The target is bacterial 6,7-dimethyl-8-ribityllumazine synthase, an enzyme of riboflavin biosynthesis. Its site is a largely helical surface with neighbouring loops and strands, and the binder is an antibody Fv. All structures and binding changes here are computed predictions, not measurements.

Target sequence: MKKITVDLNGKDLRIGIVLSRFNSNIGEGLLKACVDQLHKLGVADDDITLATVPGALEAPAILLQMADSEQFDGLIALGAVIRGETYHFEVVSNESARGISDVQLSTGIPIANAILTTENDEQAEARVAVKGAEAADVVVEMINLLKQL

Starting antibody: VH: QVQLQESGPGLVKPSETLSLTCTVSGYSISSGGYWGWIRQPPGKGLEWIGSILSKEITWYNPSLKTRVTISVDTSKNQFSLKLSSVTAADTAVYYCARIAYLETSDGRSSTDAFDIWGQGTMVTVSS VL: QSALTQPPSASGSPGQSVTISCTGTSSDNLGLFYVSWYQQHPGKAPKLMIYEDSNRPSGVPDRFSGSKSGNTASLTVSGLQAEDEADYYCSSIDEDFNRVFGGGTKLTVL

Predicted starting complex, target first:
Amino acid sequence: MKKITVDLNGKDLRIGIVLSRFNSNIGEGLLKACVDQLHKLGVADDDITLATVPGALEAPAILLQMADSEQFDGLIALGAVIRGETYHFEVVSNESARGISDVQLSTGIPIANAILTTENDEQAEARVAVKGAEAADVVVEMINLLKQL
Amino acid sequence: QVQLQESGPGLVKPSETLSLTCTVSGYSISSGGYWGWIRQPPGKGLEWIGSILSKEITWYNPSLKTRVTISVDTSKNQFSLKLSSVTAADTAVYYCARIAYLETSDGRSSTDAFDIWGQGTMVTVSS
Amino acid sequence: QSALTQPPSASGSPGQSVTISCTGTSSDNLGLFYVSWYQQHPGKAPKLMIYEDSNRPSGVPDRFSGSKSGNTASLTVSGLQAEDEADYYCSSIDEDFNRVFGGGTKLTVL
């Protein structure tokens, strides 16, 4: 059985990040953890491009433009959707995730989705460090995996 | 209701370490939260020193980062600032503050603004 | 060193409107993250007046309004009152993702 091994070397990889501004304190923490981890994996700061969008529903459109630009090897979506009193939470959570999946599958670019969807602020805060760093690991691994196919 | 109170020595000698604590009441810091330290030299503007989110993610002002540590003590419901190797330039009023959790019609909105501040404590660096 | 530039002073007569500007020193400082505004009376802690560019916390009068266009944010104080005499600071995140305050604007009520 031939095995493709995991490769977390981020050297020379060009990463695009789309950050949702809604729940901005959570997004800021995700961004810091993500960028710190990208640097640890060897991604140069000049090879990271950040765009911000009003909310999670706007992320797929910008991710698509980034993918179509051919300037990036992989993309990351960061943000938080925290349940309120209305059905709005389900609409935003589901359609954002579906839109991001559609971009990844239609363009072939790997996208790490770290837009958190939680029931409250405490759940989101507890996940910021691990999910921010995980997004960096996921995108680098996926870029390198695709290069080996 | 959340309240913040700075405490620590008002006079620190040059080259020593400035150590301040912020006591949080009305909120359990073991639950996390986003906390900051800001200072203001006499007659001058506000300067962000650093912040801590969820007890573990820290940001430090690049001009201070080699000398600053921010930490949380959940057993005392406090967070703290240590600033090493102080000089007269570190003379300032020191504030602790909290990042806001502001309610909206669509649910809770967390923002990156400081909505709750302590009263401030003057720290003078002098021999 | 501040990445946000404010005029050092501003003034107006009671009942008039005054606008205080806040401009990023880099062309995209204010285009990425929200701006907040703080009021500080002498000897007192700062008070949050505006968050997320234009929103007022509960208890802040609606004569305080905020806006942002491009790389410039503005705080407008309408119906100026004597108690509005204070220092005003804008705040955001700079291009290196550090929190910053503007240099402050002393508002004088004539």

Numbering is sequential along each chain. Antibody residues are marked heavy or light, and unmarked residues are the target's. Each mutant is compared with the parent, the best design so far.

## Heavy 99 and 109

What happens on changing heavy isoleucine 99 to glutamate and heavy serine 109 to glycine? These CDR-H3 residues graze Asn25 and Asn23, respectively.

Predicted affinity falls, and the parent stays. The mutant cannot be placed reliably, so contacts offer no explanation.

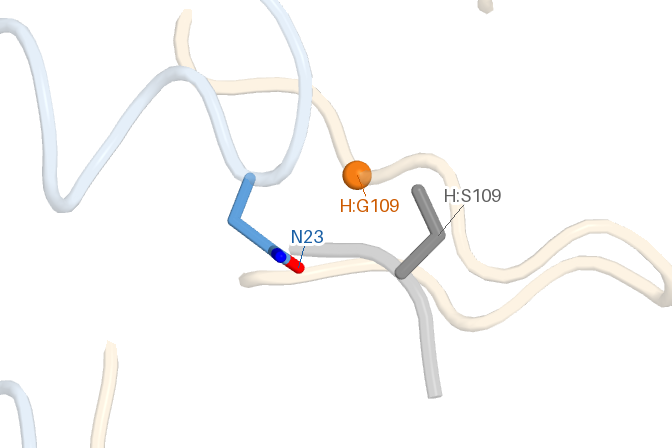
Heavy serine 109 to glycine near Asn23, with the old side chain gray, the new orange and the target's residues blue. Dashes in these pictures mark polar contacts in a single prediction; the description keeps to bonds found in a majority of the models.

## Heavy 54 and 111

How about heavy serine 54 to asparagine with heavy threonine 111 to serine? The first, in CDR-H2, hydrogen-bonds to the Glu125 backbone, while the second brushes Ser24 and Asn25.

This mutant is predicted to bind more tightly and becomes the parent. Heavy Asn54 keeps the bond and leans against Glu125, heavy Ser111 rests on Ser24 and hydrogen-bonds to it, and heavy Tyr101 gains contact with Asn25. Either edit may improve the polar fit.

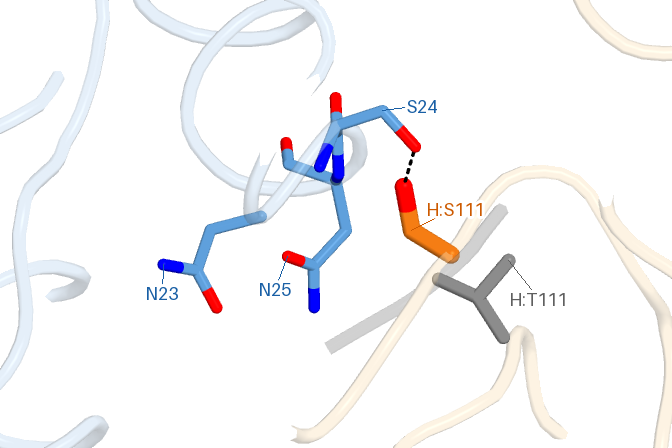
Heavy threonine 111 to serine, with Asn23, Ser24 and Asn25.

## Heavy 53 and light 93

What follows from heavy leucine 53 to tyrosine and light isoleucine 93 to arginine? The leucine skims Asn25, Gly29, Glu125 and Val128, and the isoleucine lies against Glu28.

Predicted affinity falls steeply, and both edits are dropped. No trustworthy pose emerges. Arginine could in principle pair with Glu28, but either larger side chain may crowd the interface.

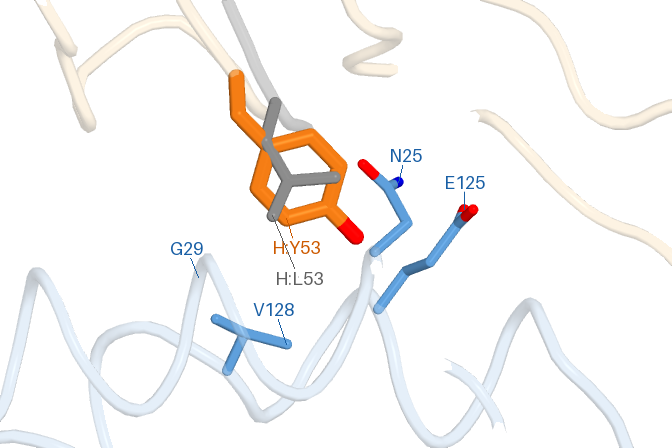
Heavy leucine 53 to tyrosine, with Asn25, Gly29, Glu125 and Val128.

## Heavy 55 and light 97

What do heavy lysine 55 to glycine and light phenylalanine 97 to leucine do? The lysine has no lasting target contact, while the CDR-L3 phenylalanine covers Leu31 and Leu50.

The pair is predicted to improve binding greatly and is carried forward. Light Leu97 keeps Leu31, and light Phe33 now settles against both target leucines, perhaps using room the old ring leaves. Heavy Asn54 loses its bond to Glu125. Heavy Gly55 makes no steady contact but could help by easing the loop's turn.

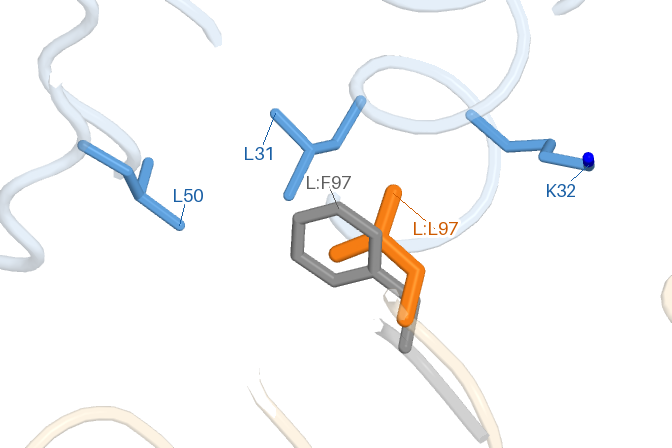
Light phenylalanine 97 to leucine, with Leu31, Lys32 and Leu50.

## Heavy 54 and 100

What comes of heavy asparagine 54 to arginine plus heavy alanine 100 to glycine? The asparagine now only grazes Glu125 and Ala126, and the alanine has no regular contact.

Predicted affinity rises, making this the new parent. Heavy Arg54 lies along Glu125 and Ala126, and heavy Gly100 brushes Asn25, though heavy Ser110 loses a hydrogen bond to Asn23. A long, positive side chain plausibly suits this acidic helix, but the glycine may contribute too.

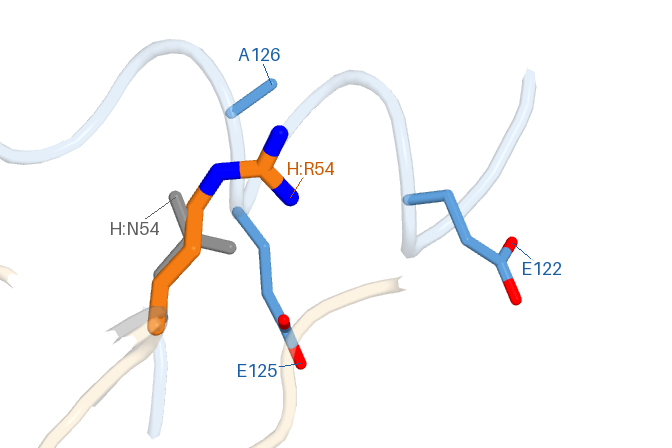
Heavy asparagine 54 to arginine, with Glu122, Glu125 and Ala126.

## Light 32 and 33

How does CDR-L1 respond to light leucine 32 to proline and light phenylalanine 33 to valine? The leucine rests on Thr52 and bonds to it through its backbone, and the ring covers Leu31 and Leu50.

The mutant is predicted to bind far more weakly and is set aside. Proline keeps only the backbone bond, valine merely grazes Arg21, and heavy Tyr101 loses its hydrogen bond to Asn25. Lost hydrophobic cover is a likely cause.

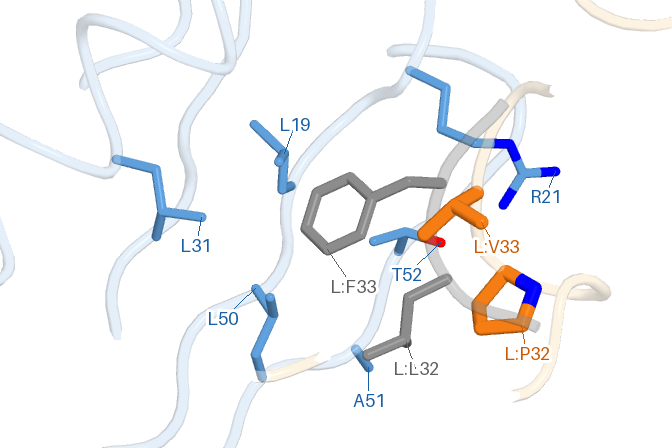
Light leucine 32 to proline and phenylalanine 33 to valine, with Leu19, Arg21, Leu31, Leu50, Ala51 and Thr52.

## Heavy 58 and 112

What about heavy threonine 58 to aspartate and heavy aspartate 112 to arginine? The threonine brushes Lys32. Heavy Asp112 sits against Ser24 and bonds to it through its backbone, close to the similarly charged Glu28.

Predicted affinity falls sharply, so the parent stands. Heavy Asp58 makes a backbone bond to Lys32, but heavy Arg112 leaves Ser24 and only skims Asn25. Heavy Tyr34 and heavy Trp59 stop pressing on Glu28. Fit may matter more here than removing the repulsion.

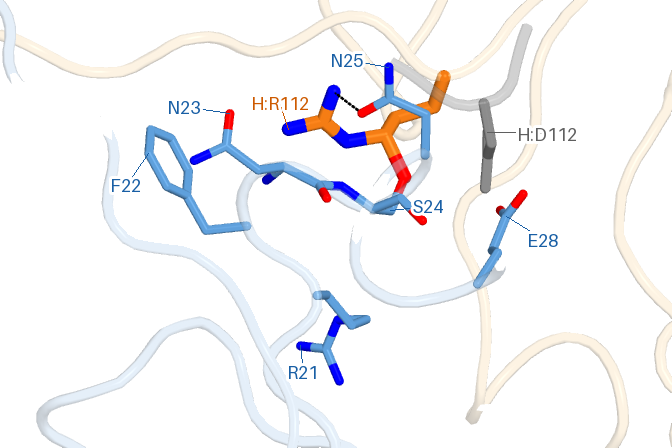
Heavy aspartate 112 to arginine, with Arg21, Phe22, Asn23, Ser24, Asn25 and Glu28.

## Heavy 59 and 111

What is the effect of heavy tryptophan 59 to arginine with heavy serine 111 to histidine? The tryptophan spans Glu28, Gly29 and Lys32, and the serine now touches Ser24 and Asn25 only lightly.

These edits are predicted to impair binding severely and are discarded. The pose is too uncertain to read. Possibly arginine cannot replace a flat ring over the helix, or histidine needs too much room.

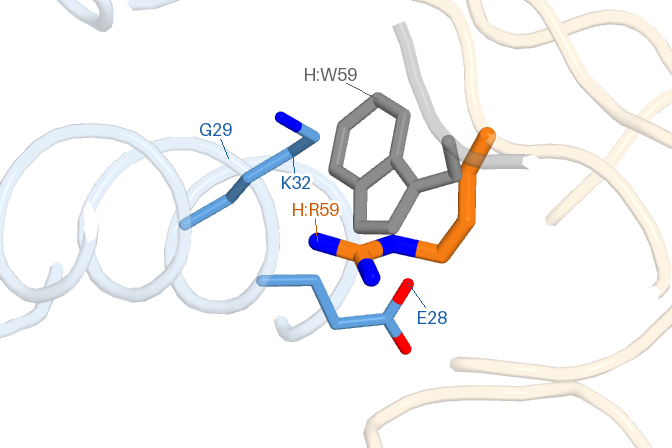
Heavy tryptophan 59 to arginine, with Glu28, Gly29 and Lys32.

## Heavy 100 and 111

Where do heavy glycine 100 to tyrosine and heavy serine 111 to methionine lead? Both old residues graze Asn25, and the serine also brushes Ser24.

The mutant is predicted to bind much worse and is not kept. Neither new side chain finds steady contact, while heavy Tyr34 loses Glu28 and heavy Glu56 loses Ala129. Added bulk may distort CDR-H3 and displace its neighbours.

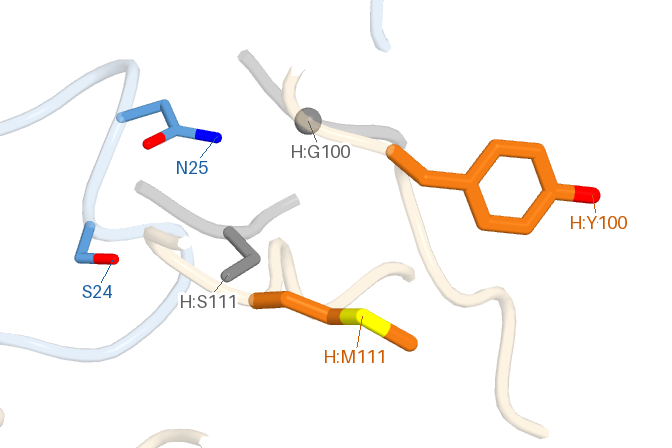
Heavy serine 111 to methionine and glycine 100 to tyrosine, with Ser24 and Asn25.

## Heavy 59 and 112

How do heavy tryptophan 59 to asparagine and heavy aspartate 112 to histidine fare? The ring lies over Glu28, Gly29 and Lys32, and the aspartate holds Ser24.

A large fall in predicted affinity leaves the parent in place. Asparagine just reaches Lys32, histidine retains only the backbone bond to Ser24, and light Asp96 comes near the similarly charged Asp45. Shrinking the contact surface probably contributes.

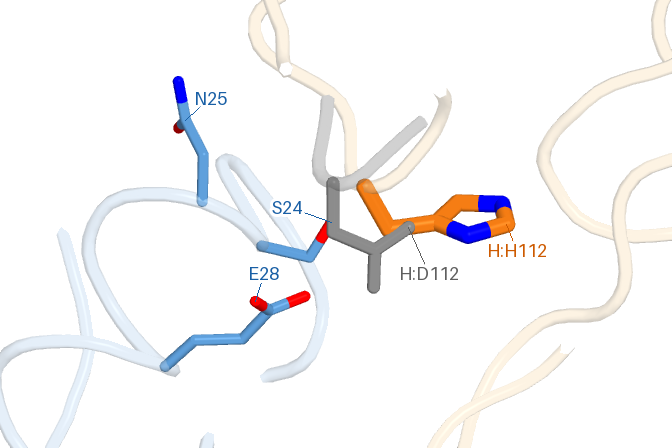
Heavy aspartate 112 to histidine, with Ser24, Asn25 and Glu28.

## Heavy 56 and light 33

What results from heavy glutamate 56 to aspartate and light phenylalanine 33 to tyrosine? The glutamate rests on Ala129, and the phenylalanine on Leu31 and Leu50.

Although conservative, the edits are predicted to impair binding greatly and are dropped. The pose shifts, with the shorter aspartate hardly reaching Ala129 and the tyrosine lying against Arg21. Its hydroxyl may be unwelcome among the leucines, and new hydrogen bonds to Asn25 evidently do not compensate.

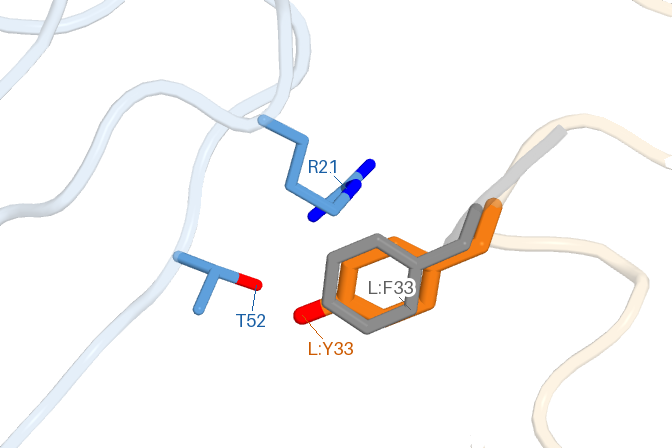
Light phenylalanine 33 to tyrosine near Arg21 and Thr52, with the old binder laid onto the new pose.

## Heavy 59 and 100

What if heavy tryptophan 59 to arginine is paired with heavy glycine 100 to asparagine? The tryptophan covers Glu28, Gly29 and Lys32, and the glycine skims Asn25.

Predicted affinity falls a long way, and the parent is retained. No dependable pose is found. Every replacement of this tryptophan fares badly, which suggests it matters, although each comes with another edit.

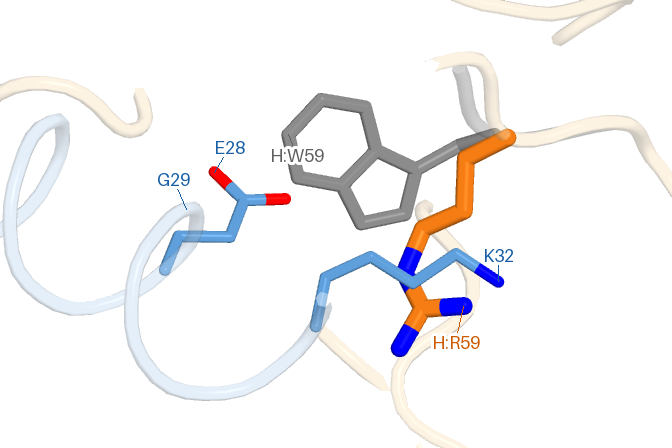
Heavy tryptophan 59 to arginine near Glu28, Gly29 and Lys32, with the mutant laid onto the parent's pose.

## Heavy 54 and 56

What changes with heavy arginine 54 to serine and heavy glutamate 56 to glycine? The arginine lies along Glu125 and Ala126, and the glutamate meets Ala129.

This mutant is predicted to bind far worse and is set aside. Neither replacement keeps steady contact, and heavy Tyr34 loses Glu28. Reaching this helix seems to take longer side chains.

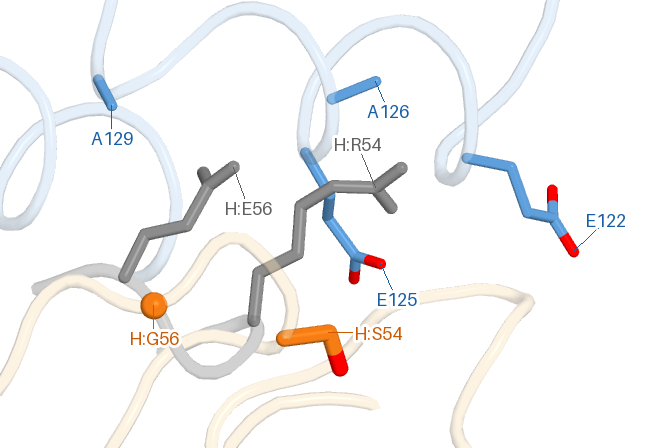
Heavy arginine 54 to serine and glutamate 56 to glycine, with Glu122, Glu125, Ala126 and Ala129.

## Heavy 110 and light 33

What do heavy serine 110 to phenylalanine and light phenylalanine 33 to threonine bring? The serine touches Asn23 and hydrogen-bonds to Asp121 and the Ser24 backbone, while the phenylalanine covers Leu31 and Leu50.

The mutant is predicted to bind much more weakly, and the parent holds. Heavy Phe110 meets Asn23, Asn25, Ile82 and Asp121 but loses the serine's bonds. Light Thr33 only grazes Arg21, and light Leu32 slips from Thr52. The new ring apparently cannot offset these losses.

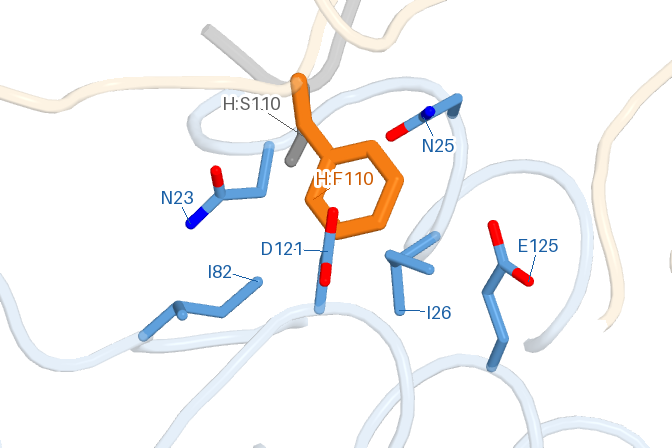
Heavy serine 110 to phenylalanine, with Asn23, Asn25, Ile26, Ile82, Asp121 and Glu125.

## The best design

The best design carries heavy Arg54, Gly55, Gly100 and Ser111 with light Leu97. It is predicted to bind far more tightly than the start, with a confidently modelled interface.

Final antibody: VH: QVQLQESGPGLVKPSETLSLTCTVSGYSISSGGYWGWIRQPPGKGLEWIGSILRGEITWYNPSLKTRVTISVDTSKNQFSLKLSSVTAADTAVYYCARIGYLETSDGRSSSDAFDIWGQGTMVTVSS VL: QSALTQPPSASGSPGQSVTISCTGTSSDNLGLFYVSWYQQHPGKAPKLMIYEDSNRPSGVPDRFSGSKSGNTASLTVSGLQAEDEADYYCSSIDEDLNRVFGGGTKLTVL

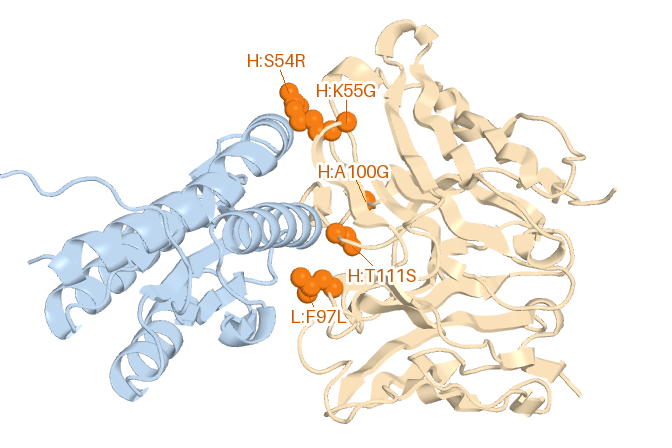
The whole final complex, with the target pale blue, the binder pale orange and side chains that differ from the start as orange spheres.

## What does this target want?

Edits come in pairs, so single-position preferences are inferences. The predictions favor hydrophobic cover of Leu31 and Leu50 by light Phe33, helped by light Leu97 and with light Leu32 on Thr52. They favor a broad ring, heavy Trp59, across Glu28, Gly29 and Lys32, and long side chains, heavy Arg54 and heavy Glu56, reaching Glu125, Ala126 and Ala129.

Around Asn23 to Asn25, they favor small or compact polar residues at heavy 100, 110, 111 and 112. Heavy Tyr34 and light Arg99 engage Glu28, while heavy Tyr101 and heavy Arg108 engage Glu125 and Asp121, respectively, though none of these is varied.

The predictions argue against bulk at those CDR-H3 positions, smaller or more polar substitutes for light Phe33 and heavy Trp59, and introducing arginine near Glu28 on charge alone.